A binder for this site on translation initiation factor 1A from Thermoproteaceae has to satisfy two kinds of chemistry at once. An acidic turn and its exposed backbone call for polar partners, while the adjoining strand and helix offer nonpolar surface. The binder here is a nanobody. All structures and effects come from comparing computer-predicted interfaces, and none is measured.

Target sequence: MARLRIINFYRSAYCSAMSEFRLPGEGEILGKVIEMLGDGRFKVICADGQIRVARLPGRLRRRLWLKAGDYVIVALWDFDREKGDIVHKYEKRDVEELKRRGFAEAIEALDSYA

Starting nanobody, numbered sequentially rather than by an antibody scheme: EVKLVESGGGLVQPGGSLRLSCAASGSVSSILAMGWYRQTPGKQRDLVADIAKWGRIFYGDSVKGRFTISRDNTKNTVYLQMNSLKPEDTAVYYCYGRVLGGILYWGQGTQVTVSS

Backbone model:
């Protein structure tokens, strides 16, 4: 069991880096930033076809720089589905992994938005 | 052009069930979400349910737990299963389809009447 535990630890550490790859979950949707609106607000085209004004919460403003073309996860507001919070930004190096995780068509649709 | 055709409305007693269908045709690959609104006379339109191609299902608070939206991608058809119907559910139900950029296409509506 020690040999299997070492292998599982290695796979767990490597898989943890892979499983820490953030995907949209419940109440969340993939989007692409199309415009910076100021005051931490962004216009985002989302994978359900809707354009939303999304807010970058204060705790993330210190860590994330967003620009047009960035792919993001938007957490939709429960009482106003026209709005949401940006909860994650994908770096350029992460976009290919996002495609492999089943979002290739969604990215293609978002990229077709002028 | 996206064309939407609703069916399945009618008269039902309280506590009963109905299943609405909305079949999409035309440029169906452009549809990223489909859903239902309902219009009660004298009231504002209610969002009933929304199902996105790559997103989550949404239900309005008044129908949560009683209505179920589902999609058959091979038929480009969305269904609304309405259970435990109440008189307050009486409305014209409109199917919609959303394409990229927030543009909506609408069906012509189907009447649902819940009456004893």
């Amino acid at each position: 069991m020690a040999r299997l535990r070492i292998i599982n630890f290695y796979r767990s550490a490597y898989c943890s880096a892979m499983s820490e790859f953030r995907l949209p979950g419940e109440g969340e949707i993939l989007g692409k930033v199309i415009e910076m609106l100021g005051d931490g607000r962004f216009k985002v085209i989302c994978a359900d076809g809707q354009i939303r004004v999304a807010r970058l919460p204060g705790r993330l403003r210190r860590r994330l720089w967003l620009k047009a073309g960035d792919y993001v996860i938007v957490a939709l507001w429960d009482f106003d589905r026209e709005k949401g919070d940006i909860v994650h930004k994908y770096e350029k190096r992460d976009v290919e992994e996002l495609k492999r995780r089943g979002f290739a068509e969604a990215i293609e649709a978002l990229d077709s938005y002028a | 052009e996206v064309k939407l055709v609703e069916s399945g409305g009618g008269l039902v007693q309280p506590g009963g069930s109905l299943r609405l269908s909305c079949a999409a045709s035309g440029s169906v690959s452009s549809i990223l979400a489909m859903g239902w609104y309902r219009q009660t006379p004298g009231k504002q339109r209610d969002l009933v349910a929304d199902i996105a191609k790559w997103g989550r299902i949404f239900y309005g608070d008044s129908v949560k737990g009683r209505f179920t939206i589902s999609r058959d991608n091979t038929k480009n058809t969305v269904y609304l299963q309405m259970n435990s119907l109440k008189p307050e559910d009486t409305a014209v139900y409109y199917c919609y389809g959303r394409v990229l950029g927030g543009i909506l296409y609408w069906g012509q509506g189907t009447q649902v009447t819940v009456s004893s």

In the starting model, binder residues L32, A33 and A52 gather around target D48. In CDR2, W54 lies against target A47, E105 and A106, and F58 against target R81. CDR3 sets L100 on target I45 and Y113, while G101 and G102 hydrogen-bond, backbone to backbone, with target G49. This design is the first running best, and every change is made to the binder.

The first step combines A to M at position 33 with L to F at position 100, and the predicted grip loosens sharply. A33 rests on target D48 and L100 on I45 and Y113, but the variant has no reliable placement. Both replacements are bulkier, so crowding is plausible, though neither can be blamed alone.

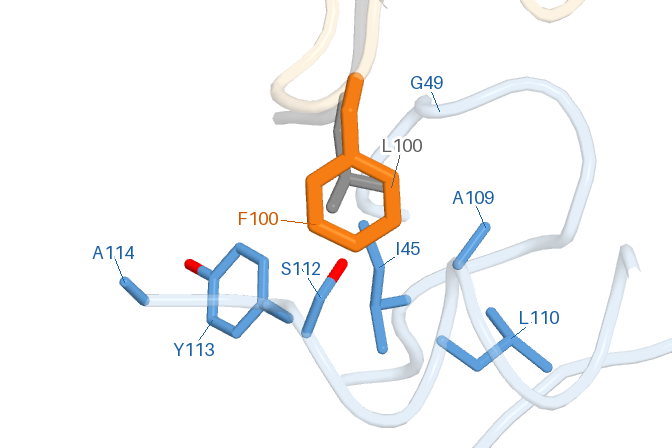
L to F at position 100 near target I45 and Y113, with the old side chain gray, the new one orange and target residues blue. Dashes in these pictures mark polar contacts in a single prediction; a bond that most other predictions lack is treated as absent in the text.

Next come A to N at position 33 and R to T at position 56: predicted binding stays about level. N33 meets target D48 as alanine does, while the shorter T56 leaves target G27 and only grazes E28 and I29. Neither original side chain appears essential, but the starting design remains the running best.

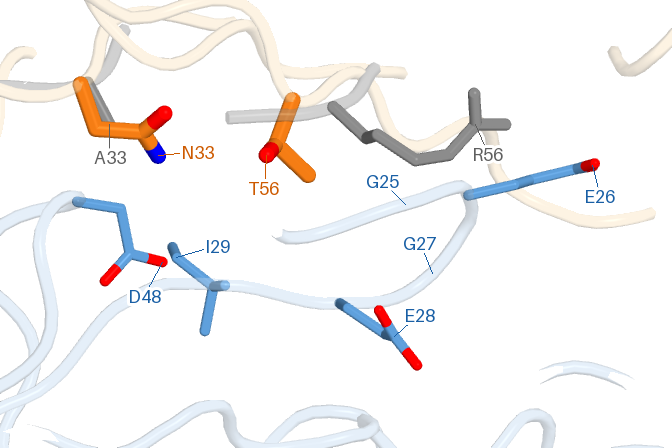
R to T at position 56 and A to N at position 33, with target G27, E28, I29 and D48.

With L to E at position 100, the modelled grip is far looser than before. Leucine covers target I45 and Y113, whereas the glutamate variant finds no convincing pose. Burying a carboxylate on that nonpolar patch would probably cost water contacts that nothing replaces.

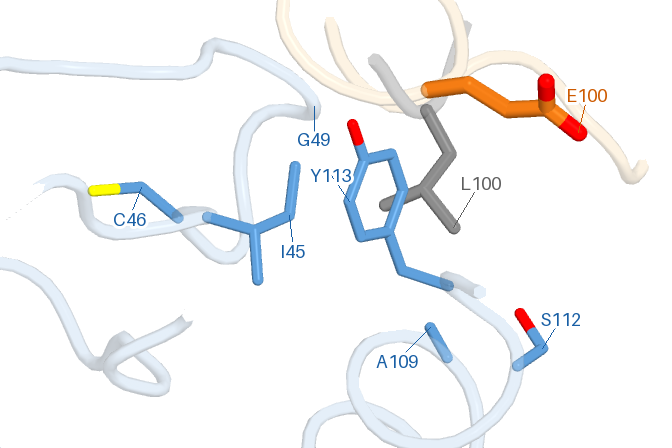
L to E at position 100, laid onto the earlier pose, near target I45 and Y113.

In silico, G to T at position 102 should lower affinity greatly. The glycine's backbone bond to target G49 gives way to an uncertain complex. Threonine branches close to the backbone, which may obstruct the pairing of the chains.

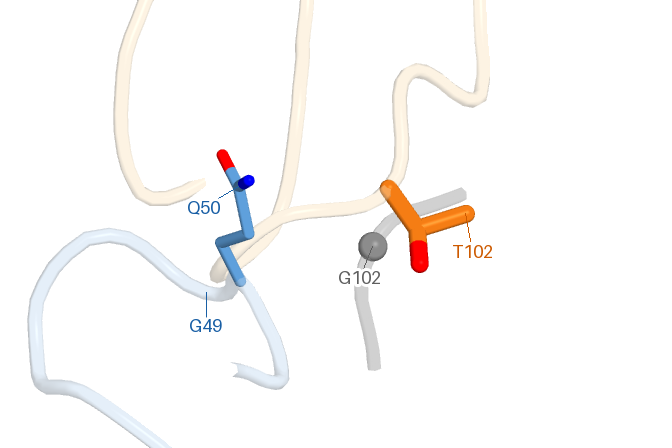
G to T at position 102, laid onto the earlier pose, beside target G49 and Q50.

For L to I at position 32, in CDR1, predicted binding worsens drastically. L32 sits against target D48 and G49, and its isomer yields no trustworthy arrangement. With size and polarity alike, shape is the likely cause.

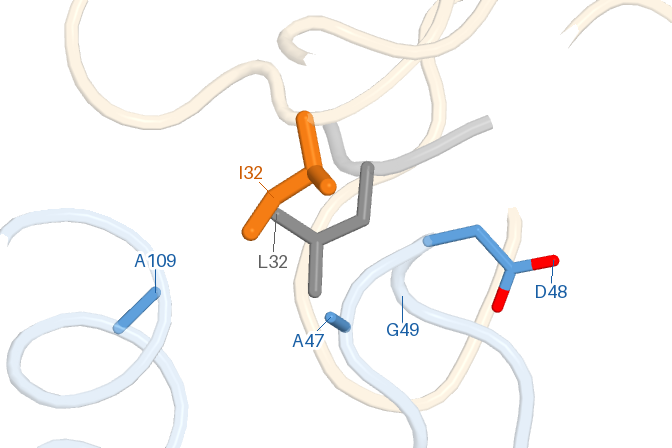
L to I at position 32, with target A47, D48, G49 and A109.

L to E at position 32 is computed to be plainly unfavorable. Leucine's packing on target D48 and G49 again has no dependable replacement, and a negative charge beside D48 may be repelled.

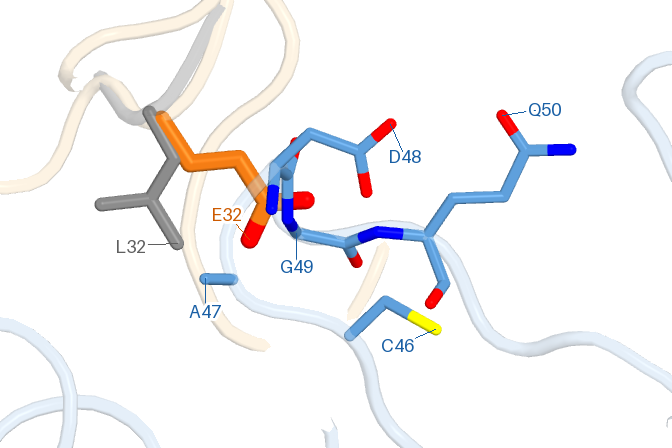
L to E at position 32, laid onto the earlier pose, near target D48 and G49.

L to I at position 100 tightens the predicted grip and becomes the running best. Isoleucine covers the same target residues as leucine, I45 and Y113, perhaps with a better fit. Elsewhere, binder R56 gains a salt bridge to target D78, so part of the benefit may be indirect.

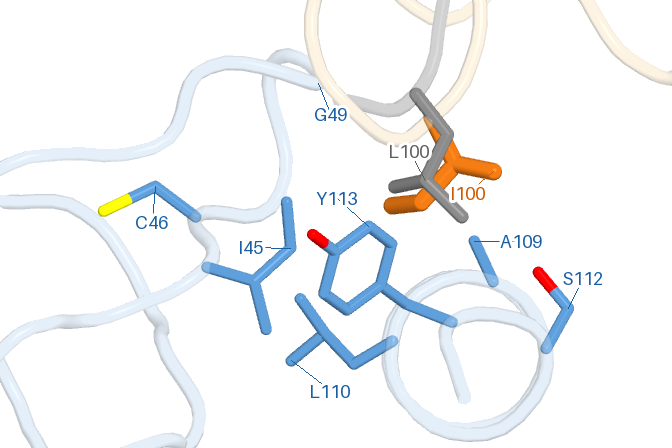
L to I at position 100 among target I45, L110 and Y113.

The step from R to H at position 98 sends predicted binding far down. In the running best, R98 lies along target G49 and Q50 and hydrogen-bonds to the backbone of D48. The variant cannot be placed with confidence, and the shorter, mostly neutral histidine probably cannot do arginine's job.

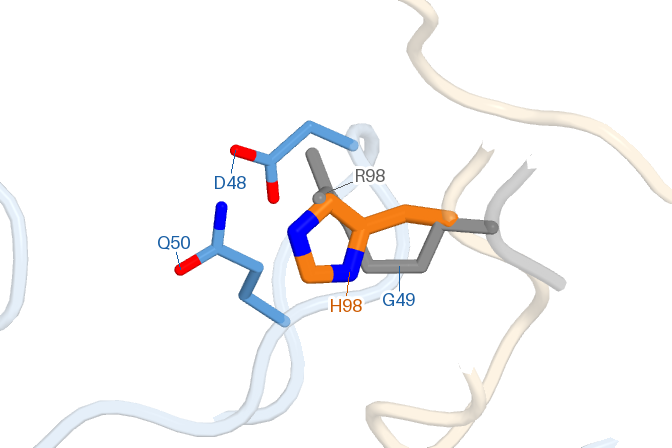
R to H at position 98, with target D48, G49 and Q50.

After A to K at position 52, the modelled hold is much weaker. A52 lies against target D48, so lysine might seem a natural partner, yet no credible pose emerges. The space may be too tight for a long charged chain.

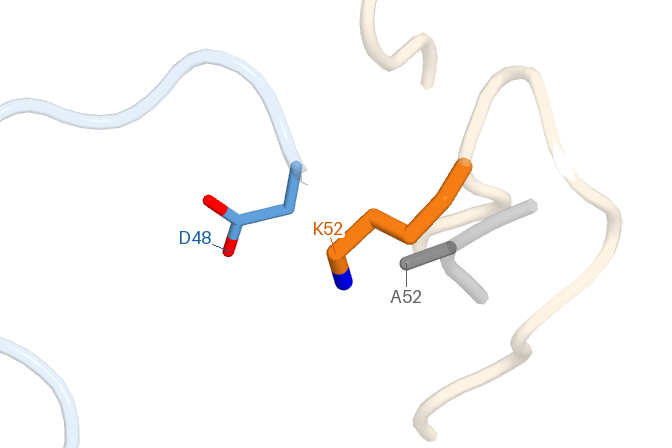
A to K at position 52 beside target D48.

Together, L to E at position 32 and G to A at position 102 are expected to reduce affinity severely. L32's packing on target D48, G49 and A109 and G102's bond to G49 give way to an unresolved interface. Glutamate is already harmful alone on the starting design, so this says little about alanine.

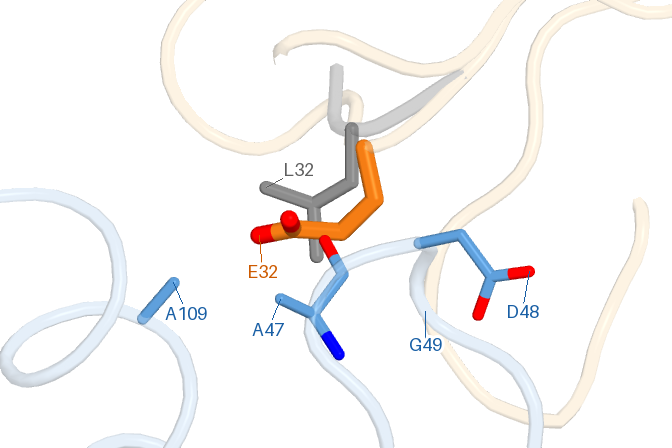
L to E at position 32, laid onto the earlier pose, near target D48, G49 and A109.

With R to Y at position 56, predicted binding improves, and the variant takes over as the running best, retaining I100. Arginine touches target L76 and forms a salt bridge with D78. Tyrosine gives up that bridge but packs on I29, D48 and L76 and hydrogen-bonds to D48. A ring with a polar tip seems well suited to this mixed surface.

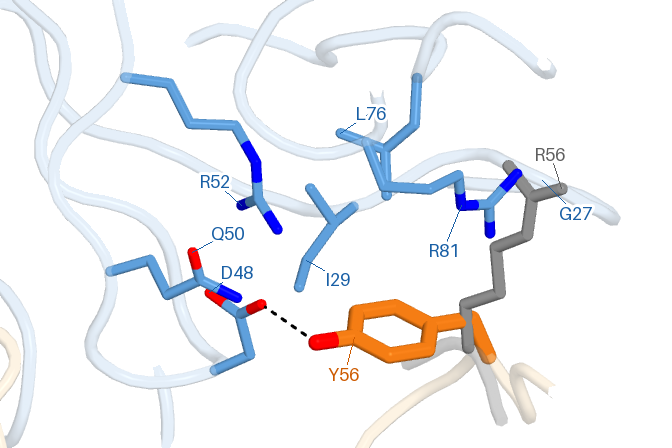
R to Y at position 56, with target I29, D48 and L76.

The pairing of R to Y at position 98 and G to L at position 102 is strongly unfavorable in the model. R98 and G102 both hydrogen-bond to the backbone of the target's D48–G49 turn, and without them the pose is doubtful. Either change could be responsible.

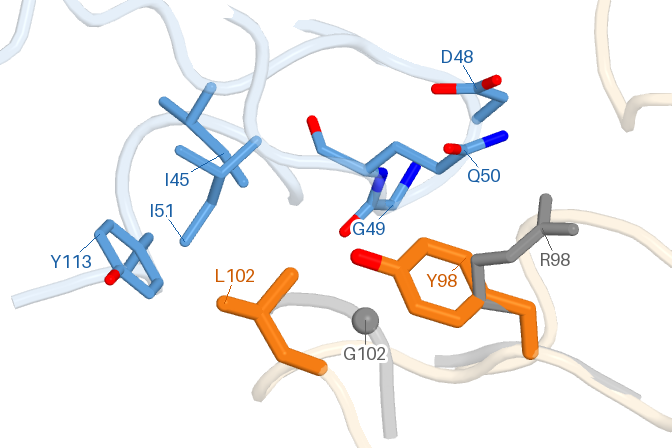
R to Y at position 98 and G to L at position 102, laid onto the earlier pose, near target D48, G49, Q50 and I51.

G to S at position 102 neither tightens nor loosens the predicted grip appreciably. Serine keeps the backbone bond to target G49 and adds a hydrogen bond to the backbone of I51. A small, unbranched side chain apparently fits, though the new bond may only repay the loss of water. The running best keeps glycine.

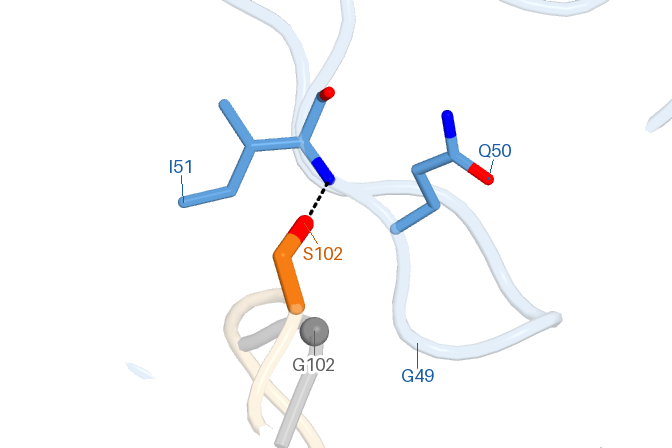
G to S at position 102, with target G49, Q50 and I51.

Under Y to N at position 56 and I to E at position 100, computed binding falls steeply. Y56 reaches target I29, D48 and L76, and I100 covers I45, L110 and Y113, but the variant settles nowhere convincingly. The earlier result for glutamate at 100 makes it a suspect, while asparagine's share is unknown.

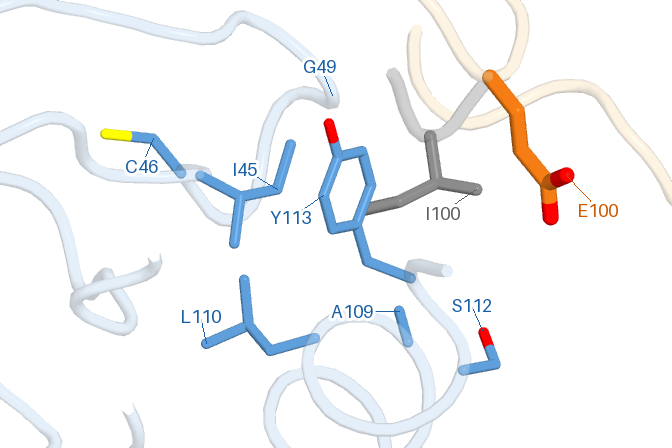
I to E at position 100 among target I45, L110 and Y113.

G to P at position 101 leaves the predicted grip plainly looser. Proline packs on target I51 and Y113 but loses glycine's backbone bond to G49. It has no amide hydrogen to donate and restricts the loop, and the new packing apparently does not compensate.

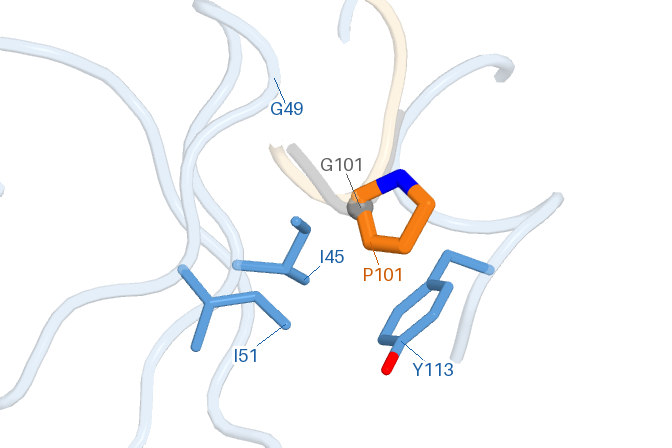
G to P at position 101, with target G49, I51 and Y113.

G to Y at position 101 should, by calculation, weaken affinity heavily. In place of glycine's bond to target G49 there is no well-defined complex. Taken with proline, this suggests that the position needs glycine's small size or backbone freedom.

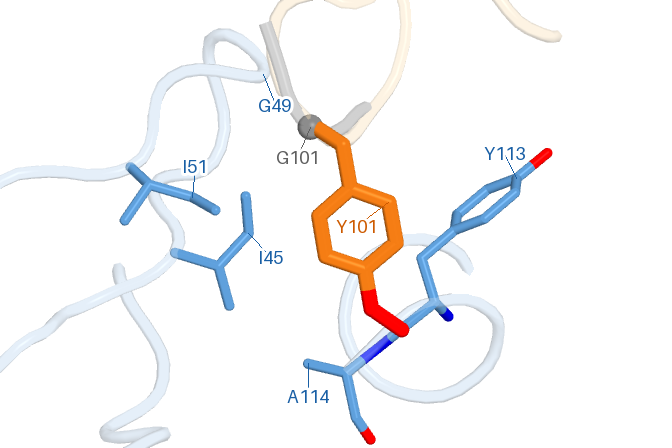
G to Y at position 101, near target G49, I51 and Y113.

With A to P at position 52 and G to S at position 102, predicted binding improves, giving a new running best. P52 only brushes target D48, as alanine does by now, while S102 keeps the G49 bond and adds one to the I51 backbone. Elsewhere, binder W54 gains target A109, Y56 trades L76 for G25, L32 loses A47, and binder D50 comes close to the like-charged D48. Serine alone makes little difference on this background, which points to proline or the combination. Proline may stiffen CDR2, but its contacts do not explain the gain.

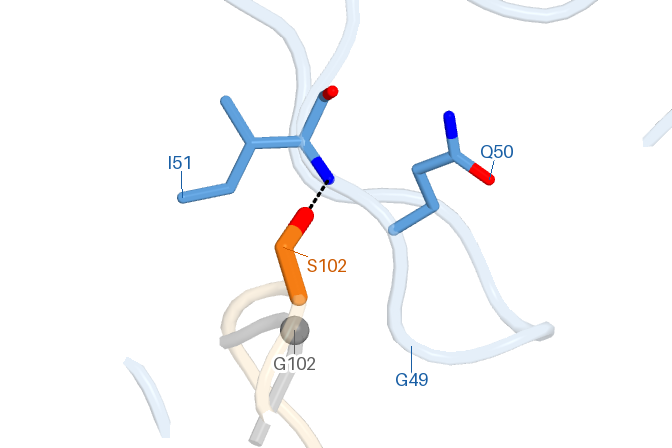
G to S at position 102, with target G49, Q50 and I51.

This design is the best overall, carrying P52, Y56, I100 and S102. It is confidently placed and predicted to bind far better than the start.

Final nanobody: EVKLVESGGGLVQPGGSLRLSCAASGSVSSILAMGWYRQTPGKQRDLVADIPKWGYIFYGDSVKGRFTISRDNTKNTVYLQMNSLKPEDTAVYYCYGRVIGSILYWGQGTQVTVSS

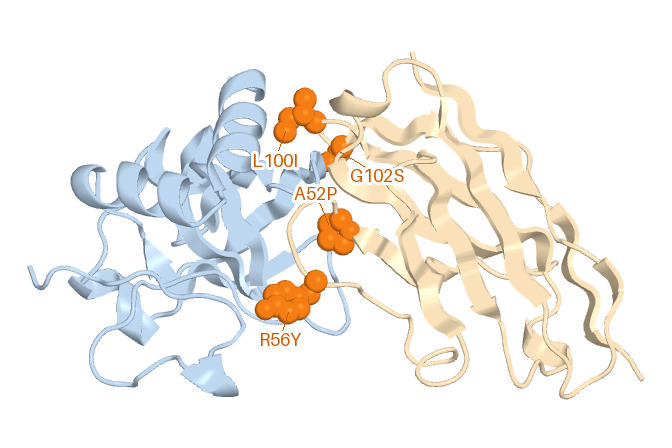
The whole final complex, with the target pale blue, the binder pale orange and the side chains that differ from the start as orange spheres.

The predictions favor a binder built around the target's D48–G49 turn. They favor leucine at binder position 32 to pack on it, and arginine at 98, which ends up both hydrogen-bonded and salt-bridged to D48. Glycine at 101 and serine or glycine at 102 preserve the backbone pairing with G49. Target I45 and Y113 suit an aliphatic side chain at 100, preferably isoleucine.

In CDR2, the models favor tyrosine at 56, although its partners shift to target G25 and E26 in the final design, and a compact residue at 52, with proline tested only alongside S102. Binder W54 and F58 contribute aromatic packing but are never varied, nor is D50, whose closeness to target D48 is a possible liability. The predictions argue against glutamate at 32 or 100, early side-chain branching at 32 or 102, lysine at 52, histidine at 98, and proline or a bulky ring at 101.